Interviewer: The target is a glyoxalase-like domain-containing protein from Nocardia: MTSGDQPPAEERHGDEIASIRDQLRSIEDTAGAGYRVVREPNPPYGWNLVDPTGVVVCSGPLDRLELWVTRRNTESGQ

The starting antibody Fv, numbered sequentially along each chain, is: VH: QVQLVQSGAEVKKPGASVKVSCKASGYNFKRYAMHWVRQAPGQGLEWMGYIIVLLGTIKYNEKFKGKATMTSDTSASTAYMELSSLRSDDTAVYYCARLGPDISDGMAYWGQGTTVTVSS VL: DIVMTQSPSTLSASVGDRVTITCKASQSVRKYVAWYQQKPGKAPKLLISDASSLRSGVPSRFSGSGSGTEFTLTISSLQPDDFATYFCQQVWSSPYTFGQGTKLEIK

Predicted starting complex, target first:
């Protein structure tokens, strides 16, 4: 199982919180104006990327949202 | 078209280090994550992590933290993976890979692989 | 870590056979499974993404299905070019783990 992957809480508390805030900001900035990352309140939890019209366009762990926003064709991509 | 070209095979002694390169072309290098995957001889595939220049993020598979260091040179459109304190069980083919351009989730583009052999 | 367990590990079949390879995830990965084909000395080749989406240029005899924790890759009529090793990969949550592989051999 995956439960043993996390470091001890005390060693990562401050660094992890700051890293998450930075990652959230980076995802929203990359997604563009009006996009928001909102925490999923129900199990299995995670995050929702919400477009300017209120539609959830991507859900899951932050890694997933991070990979999604960088691949989205926005005009000049591939 | 997207192309990932890796550096050539390496033979190293235990305790040494090696730096594998992956030169990308045909797309905006800093925008897409570059993933690294290894395959030991006769074994399956193991995901090692990714680097995304645009977001300033590096994500390691915990198994390879301390062993692998991923970096990039955006001006050269090149990703690097350095393996330190090599042991014989680090012998493997190391691939760089990128997800496809559409929203679908799968590694559509792969380098040709770099064989790293660690032997005394 | 999400464990991806493939079955069978080795499969012997003849040209023209229908074969099915199964991949089970230790927890839900929704639809986010990719399937790859790998031949000796070559990089993996993406066949299917998002459980069932066939990559452009991949023959239509390949298909995928599943969601949640169980996924299948089916080859409807084996061709000589299809003898290779096949891997599933979950791409839902890092580490993006692969199954151990299924070697498809000529009978």
């Amino acid at each position: 199982m995956t439960s043993g992957d996390q470091p001890p809480a005390e060693e990562r508390h401050g660094d992890e919180i700051a890293s998450i805030r930075d990652q959230l900001r980076s995802i929203e900035d990359t997604a563009g104006a009006g996009y928001r990352v909102v925490r999923e309140p129900n199990p299995p939890y995670g995050w929702n990327l919400v477009d300017p019209t209120g539609v959830v366009v991507c859900s899951g762990p932050l890694d997933r949202l991070e990979l999604w926003v960088t691949r989205r064709n926005t005009e000049s991509g591939q | 078209q997207v192309q990932l070209v890796q550096s050539g095979a390496e033979v190293k002694k235990p305790g040494a280090s090696v730096k594998v390169s992956c030169k990308a072309s045909g797309y905006n290098f800093k925008r897409y994550a570059m993933h690294w995957v290894r395959q030991a001889p006769g074994q399956g595939l193991e995901w090692m992590g990714y680097i995304i220049v645009l977001l300033g993020t590096i994500k390691y598979n915990e198994k390879f933290k301390g062993k692998a260091t991923m970096t990039s040179d955006t001006s050269a459109s090149t990703a690097y993976m350095e393996l330190s304190s090599l042991r014989s069980d680090d012998t493997a083919v190391y691939y760089c890979a990128r997800l496809g351009p559409d929203i679908s989730d799968g590694m559509a583009y792969w380098g040709q692989g770099t064989t790293v052999t660690v032997s005394s | 870590d999400i464990v991806m367990t493939q079955s069978p590990s080795t499969l012997s079949a003849s040209v023209g056979d229908r074969v099915t390879i199964t991949c089970k995830a230790s927890q839900s990965v929704r639809k986010y499974v990719a399937w790859y084909q790998q031949k000796p000395g070559k990089a993996p080749k993406l066949l299917i993404s998002d459980a069932s989406s066939l990559r452009s240029g991949v023959p239509s005899r390949f298909s995928g299905s599943g969601s949640g924790t169980e996924f299948t890759l089916t080859i409807s009529s084996l061709q000589p070019d299809d003898f290779a090793t096949y891997f599933c990969q979950q791409v839902w949550s890092s580490p993006y783990t692969f199954g151990q592989g299924t070697k498809l051999e000529i009978k």

Designer: All structures and binding effects here are computed rather than measured, so they may be mistaken.

Interviewer: What happens with heavy-chain Y50I + light-chain Y96N?

Designer: Predicted binding is much weaker, so the starting design remains the current lead. Both tyrosines rest against target Leu67, and heavy-chain Tyr50 also hydrogen-bonds to target Glu66. The variant has no reliable pose, though smaller side chains plausibly leave that leucine poorly covered.

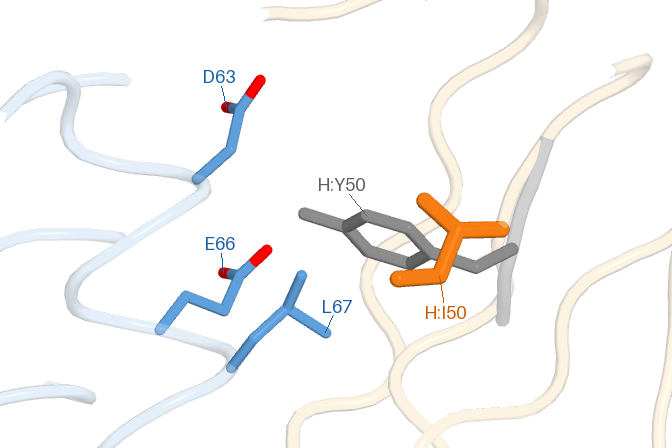
Heavy-chain Y50I is overlaid on the earlier pose, with the old side chain gray, the new one orange, and target Asp63, Glu66 and Leu67 blue. These views use one predicted model apiece and draw its polar contacts as dashes; only those that persist from model to model count as bonds in the text.

Interviewer: What about heavy-chain L55I + L99F?

Designer: The modelled interface improves greatly, making this the current lead. Heavy-chain Ile55 in CDR-H2 keeps leucine's contacts with target Thr30, Glu66 and Thr70 but leaves Ser26. In CDR-H3, Phe99 only grazes target Arg71, whereas leucine lay against both Leu67 and Arg71.

The binder repositions: heavy-chain Ile52 moves from target Glu66 to Leu67, heavy-chain Leu54 meets target Thr70, and heavy-chain Tyr50 loses its hydrogen bond. A backbone bond to target Arg71 passes from heavy-chain Ser104 to Gly100. The new seating may explain the gain, but neither replacement can be credited alone.

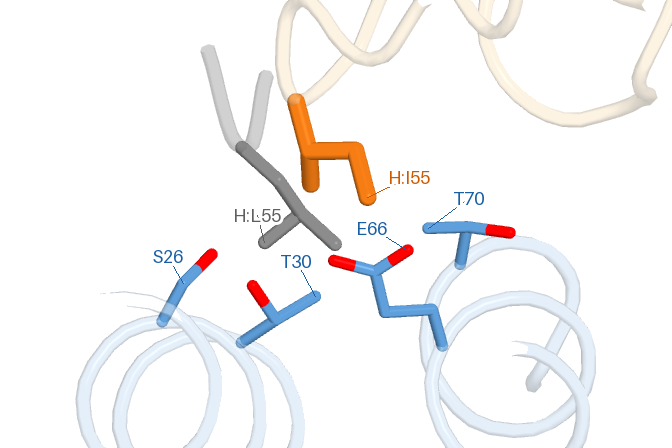
Heavy-chain L55I is shown with target Ser26, Thr30, Glu66 and Thr70.

Interviewer: And heavy-chain I55L + S104K?

Designer: Predicted binding is far weaker than the current lead's. Leucine touches the same target residues as isoleucine. Heavy-chain Ser104 only brushed target Arg64, and the lysine bonds to target Arg71 through its backbone, while heavy-chain Pro101 and Ile103 lose their contacts with that arginine. Disturbing CDR-H3 may be part of the cost.

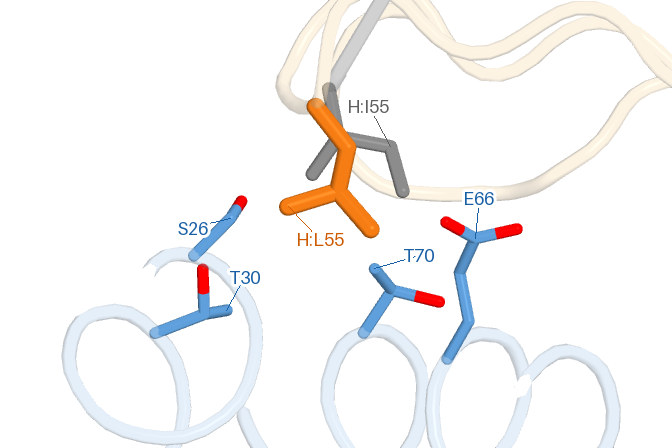
Heavy-chain I55L appears beside target Ser26, Thr30, Glu66 and Thr70.

Interviewer: How does heavy-chain I52L + L54Q + D102F + light-chain Y96R fare?

Designer: The modelled interface deteriorates sharply. In the current lead, heavy-chain Ile52 and Leu54 cover target Thr70, the heavy-chain Asp102 backbone bonds to target Arg71, and light-chain Tyr96 skims target Leu67. The variant cannot be placed with confidence, so contacts cannot single out a cause.

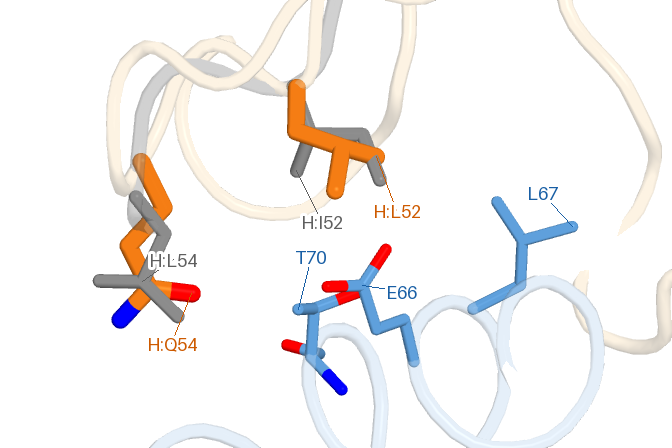
Heavy-chain I52L + L54Q is overlaid on the earlier pose near target Glu66, Leu67 and Thr70.

Interviewer: What comes of heavy-chain K30I + R31Y + M107F + light-chain W92F?

Designer: Much weaker predicted binding, again without a dependable pose. Heavy-chain Lys30 and Met107 had no lasting target contact, but heavy-chain Arg31 hydrogen-bonded to target Thr70, and light-chain Trp92 lay across target Gly60, Pro61 and Arg64. Changing those contacting residues is a plausible, unproven cause.

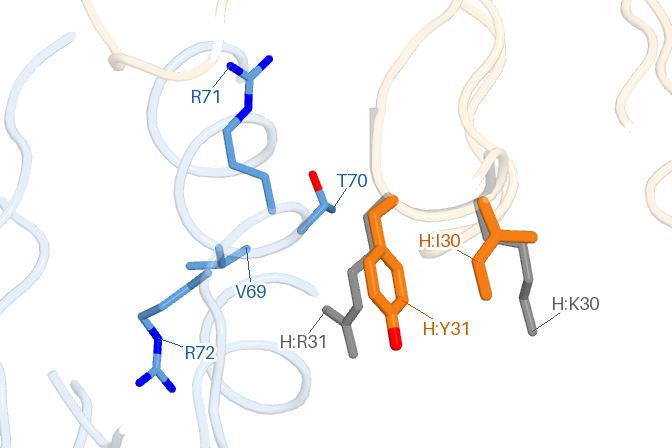
Heavy-chain K30I + R31Y is overlaid on the earlier pose beside target Val69, Thr70, Arg71 and Arg72.

Interviewer: What about heavy-chain F99M + light-chain S94G?

Designer: Predicted binding is weaker. Methionine, like phenylalanine, hardly reaches target Arg71, while glycine removes the serine's hydrogen bond to target Asp63. Light-chain Tyr32 also loses its bond to target Arg64. New contacts from light-chain Val91 and Tyr96 apparently do not compensate.

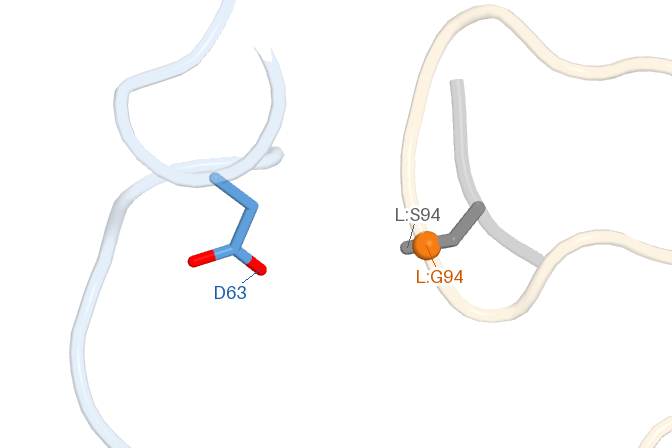
Light-chain S94G is shown with target Asp63.

Interviewer: And heavy-chain F99Q?

Designer: Predicted binding is stronger, and this becomes the current lead. Glutamine hydrogen-bonds to target Arg71, which phenylalanine merely grazed, and heavy-chain Ser104 gains a hydrogen bond to target Arg64. An amide oxygen can accept a bond from arginine, which probably suits this spot better than nonpolar phenylalanine or methionine.

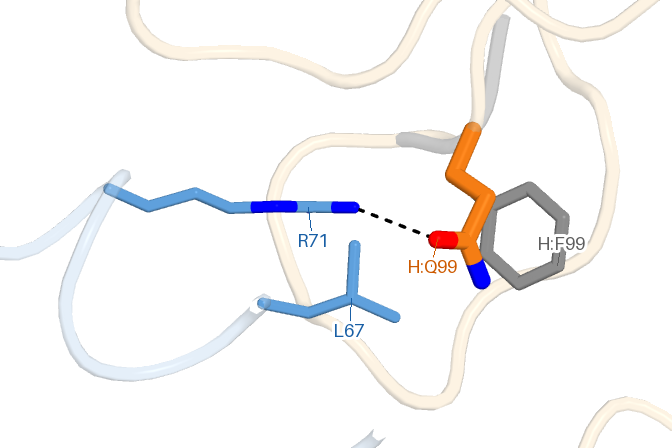
Heavy-chain F99Q appears with target Leu67 and Arg71.

Interviewer: What does heavy-chain T57S do?

Designer: Predicted binding is about the same, so it is not adopted. Serine keeps the hydrogen bond to target Glu66 but loses threonine's packing there, while heavy-chain Ile52 and Lys59 settle against target Glu66 and Asp63, respectively. The methyl group seems dispensable.

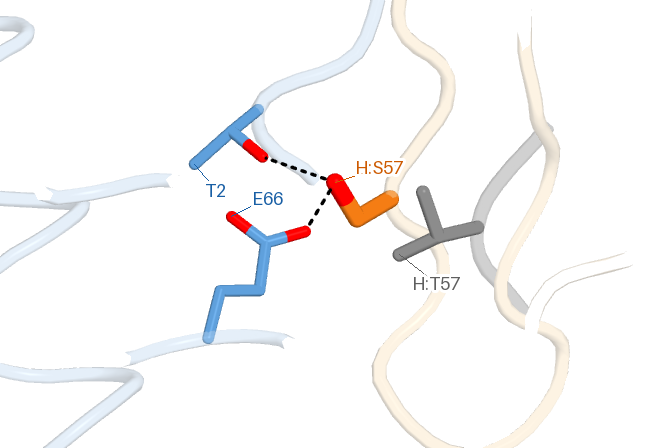
Heavy-chain T57S is shown with target Thr2 and Glu66.

Interviewer: How about heavy-chain I55L + light-chain R30N?

Designer: The modelled interface deteriorates. Neither light-chain residue holds a target contact, and leucine keeps isoleucine's partners, but heavy-chain Thr57 stops packing against target Glu66. Both variants restoring this leucine fare worse, hinting that isoleucine's shape fits better, although each carries another replacement.

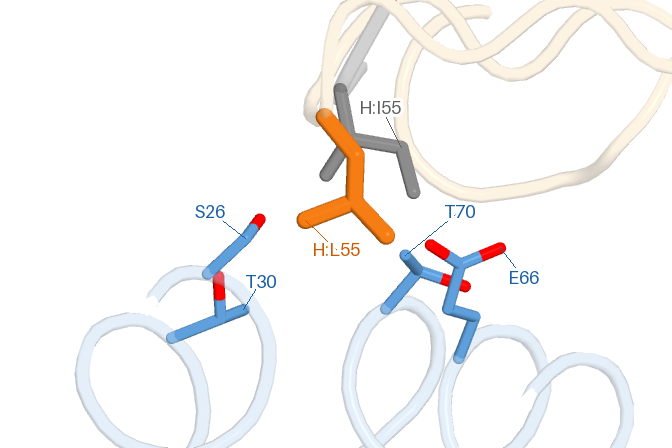
Heavy-chain I55L is drawn with target Ser26, Thr30, Glu66 and Thr70.

Interviewer: And light-chain S94K?

Designer: Predicted binding is essentially unchanged, and the current lead stays. Lysine exchanges serine's hydrogen bond to target Asp63 for packing and a salt bridge. Meanwhile heavy-chain Thr57 loses its hydrogen bond to target Glu66, possibly cancelling the benefit of pairing opposite charges.

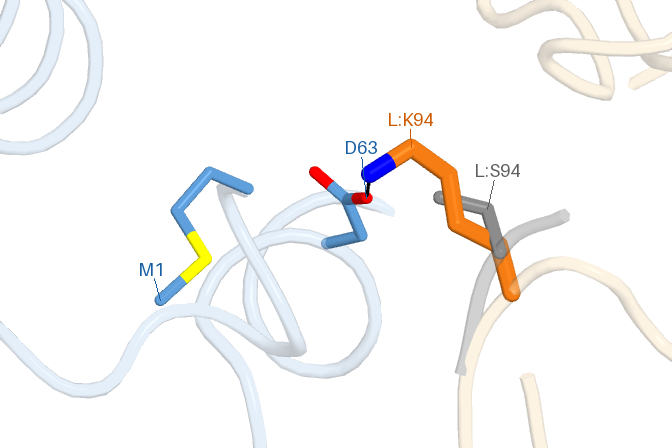
Light-chain S94K appears with target Met1 and Asp63.

Interviewer: What happens with heavy-chain R31K?

Designer: It gives weaker predicted binding. The CDR-H1 arginine rests on target Thr70 and hydrogen-bonds to the backbones of target Thr70 and Arg72. Lysine instead touches target Asn73 and bonds to its backbone. Since the charge is unchanged, arginine's broad, branched tip is probably what matters.

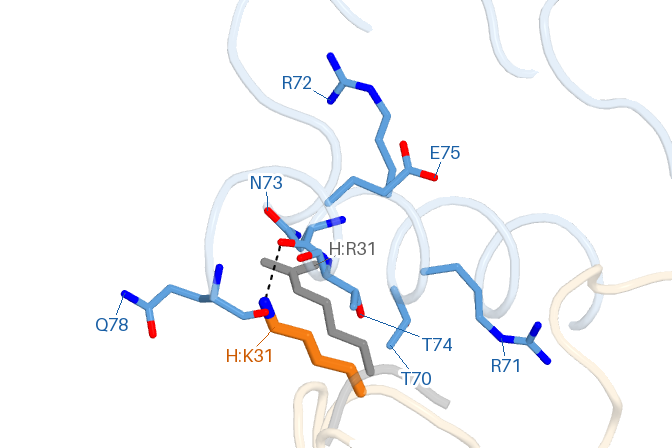
Heavy-chain R31K is shown with target residues including Thr70, Arg71, Arg72 and Asn73.

Interviewer: What about heavy-chain S104A?

Designer: The modelled interface deteriorates. Alanine lacks the hydroxyl that bonded to target Arg64, and its backbone bonds to target Arg71 instead. Heavy-chain Gly100 and Pro101 lose their backbone bonds to target Arg71, and heavy-chain Ile103 leaves target Arg64. Serine may help hold the loop between these arginines.

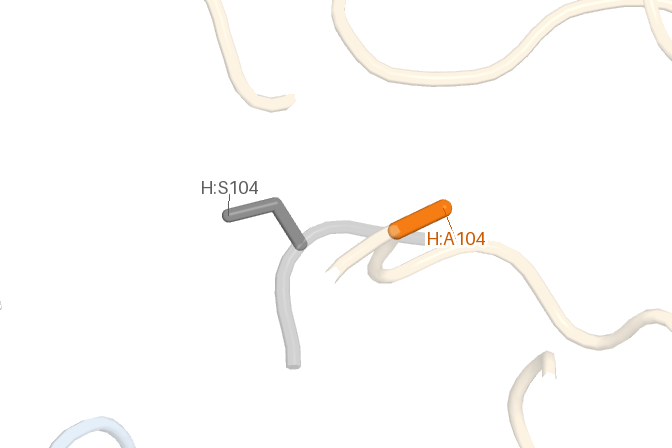
Heavy-chain S104A is shown with the old binder overlaid on the new pose and no target residue near enough to draw.

Interviewer: How does heavy-chain I52P + T57V + K59E + S104R fare?

Designer: Predicted binding is far weaker, and no trustworthy pose emerges. In the current lead, the isoleucine covers target Leu67 and Thr70, the threonine bonds to target Glu66, the lysine pairs with target Asp63, and the serine bonds to target Arg64. The new glutamate and arginine could each face a like charge, but individual effects cannot be separated.

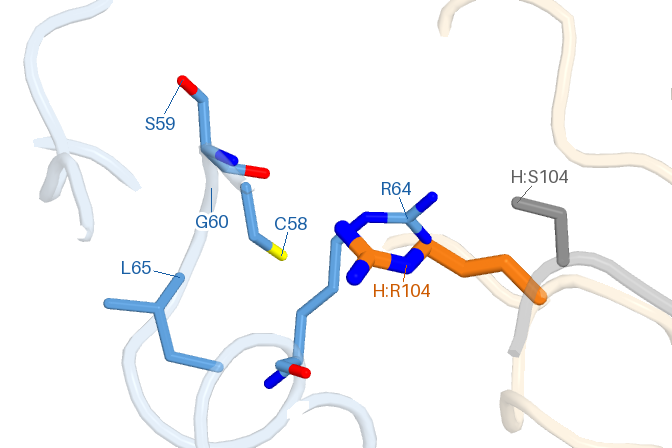
Heavy-chain S104R is overlaid on the earlier pose near target Cys58, Ser59, Gly60, Arg64 and Leu65.

Interviewer: And heavy-chain I55N + I103W?

Designer: The modelled interface deteriorates greatly. Asparagine gives up packing against target Thr30, Glu66 and Thr70 for a hydrogen bond to target Ser26. Heavy-chain Ile103 nestled among target Arg64, Leu67, Trp68 and Arg71, whereas tryptophan finds no stable contact, perhaps because it is too bulky. The binder shifts, and heavy-chain Arg31 and Leu54 lose contacts with target Thr70. New salt bridges from heavy-chain Asp105 to target Arg64 and Arg71 do not rescue it.

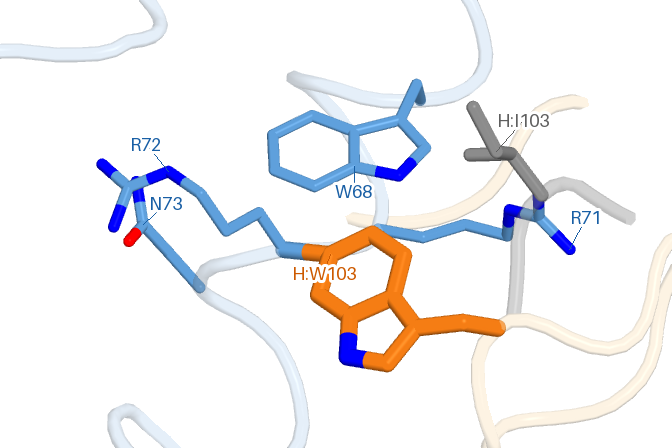
Heavy-chain I103W appears near target Trp68, Arg71, Arg72 and Asn73, with the old binder overlaid on the new pose.

Interviewer: What about heavy-chain T57S + light-chain Y32H + S53T + S94K?

Designer: The modelled interface improves, and this becomes the current lead. Heavy-chain Ser57 keeps the bond to target Glu66. Light-chain His32 touches and hydrogen-bonds to target Arg64 as tyrosine did, and light-chain position 53 still makes no regular contact. Light-chain Lys94 lies against target Asp63, with a backbone bond replacing serine's.

Heavy-chain Lys59 switches its salt bridge from target Asp63 to Glu66, which also gains a hydrogen bond from heavy-chain Tyr50 and packing from heavy-chain Ile52. That fuller enclosure may explain the gain. T57S and S94K were each neutral alone, and no single replacement can take the credit.

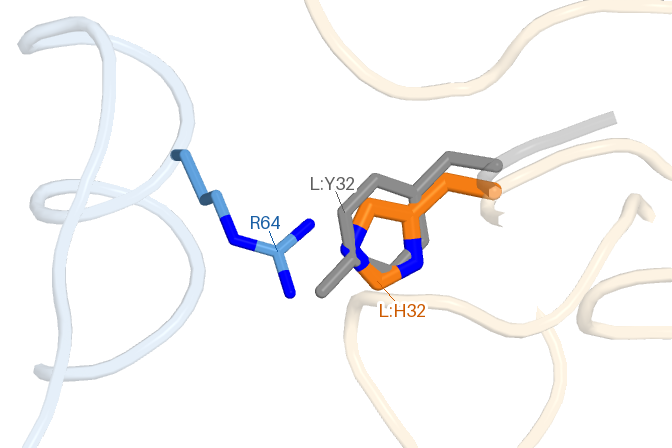
Light-chain Y32H is shown with target Arg64.

Interviewer: What does heavy-chain Y32F do?

Designer: Predicted binding holds about level, so tyrosine stays. Phenylalanine keeps the contact with target Arg71 and adds target Thr74. The pose moves, and heavy-chain Gln99 and Asp102 gain contacts with that arginine. The tyrosine hydroxyl appears unnecessary.

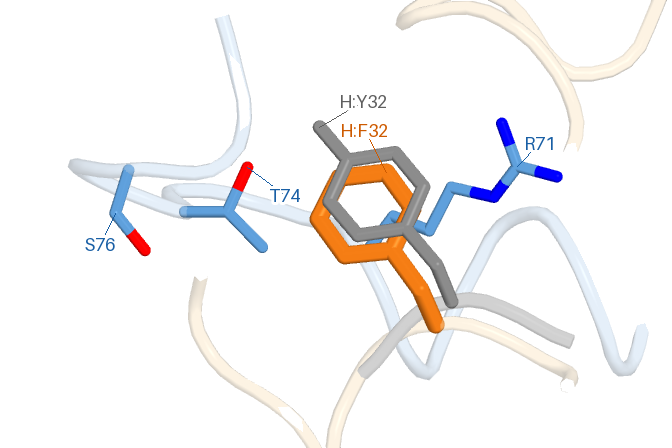
Heavy-chain Y32F appears with target Arg71, Thr74 and Ser76.

Interviewer: Which design is best overall?

Designer: The one carrying heavy-chain L55I + T57S + L99Q and light-chain Y32H + S53T + S94K. Its predicted binding is much stronger than the starting design's, and its interface is modelled with confidence: VH: QVQLVQSGAEVKKPGASVKVSCKASGYNFKRYAMHWVRQAPGQGLEWMGYIIVLIGSIKYNEKFKGKATMTSDTSASTAYMELSSLRSDDTAVYYCARQGPDISDGMAYWGQGTTVTVSS VL: DIVMTQSPSTLSASVGDRVTITCKASQSVRKHVAWYQQKPGKAPKLLISDASTLRSGVPSRFSGSGSGTEFTLTISSLQPDDFATYFCQQVWSKPYTFGQGTKLEIK

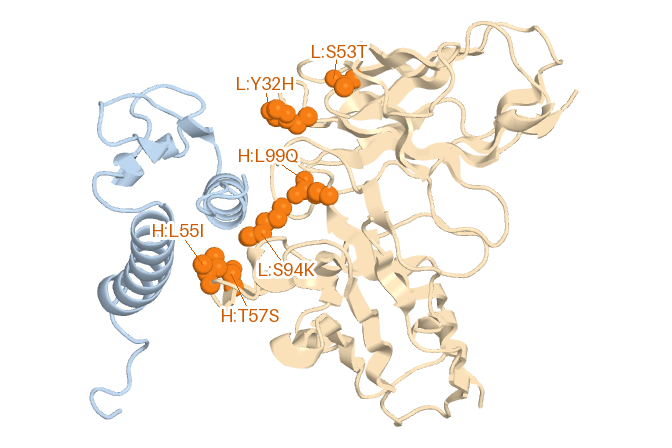
The final complex shows the target in pale blue, the binder in pale orange, and side chains changed from the start as orange spheres.

Interviewer: What does this target want from a binder?

Designer: The predictions favor polar partners and compact nonpolar packing along the target helix from Asp63 to Arg71. Target Arg71 suits an amide at heavy-chain 99, backed by CDR-H3 backbone bonds. Target Arg64 takes a small hydroxyl at heavy-chain 104 and rings at light-chain 32 and 92. Heavy-chain Tyr50, Ser57 and Lys59 offer target Glu66 hydroxyls and positive charge, while light-chain Lys94 and Tyr96 bond to target Asp63. Heavy-chain Arg31 holds target Thr70, and heavy-chain isoleucines 52, 55 and 103 provide packing.

The predictions disfavor lysine at heavy-chain 31 and alanine at heavy-chain 104. Combined variants also caution, less specifically, against enlarging heavy-chain Ile103, replacing heavy-chain Ile55, removing the tyrosines beside target Leu67, or bringing like charges together.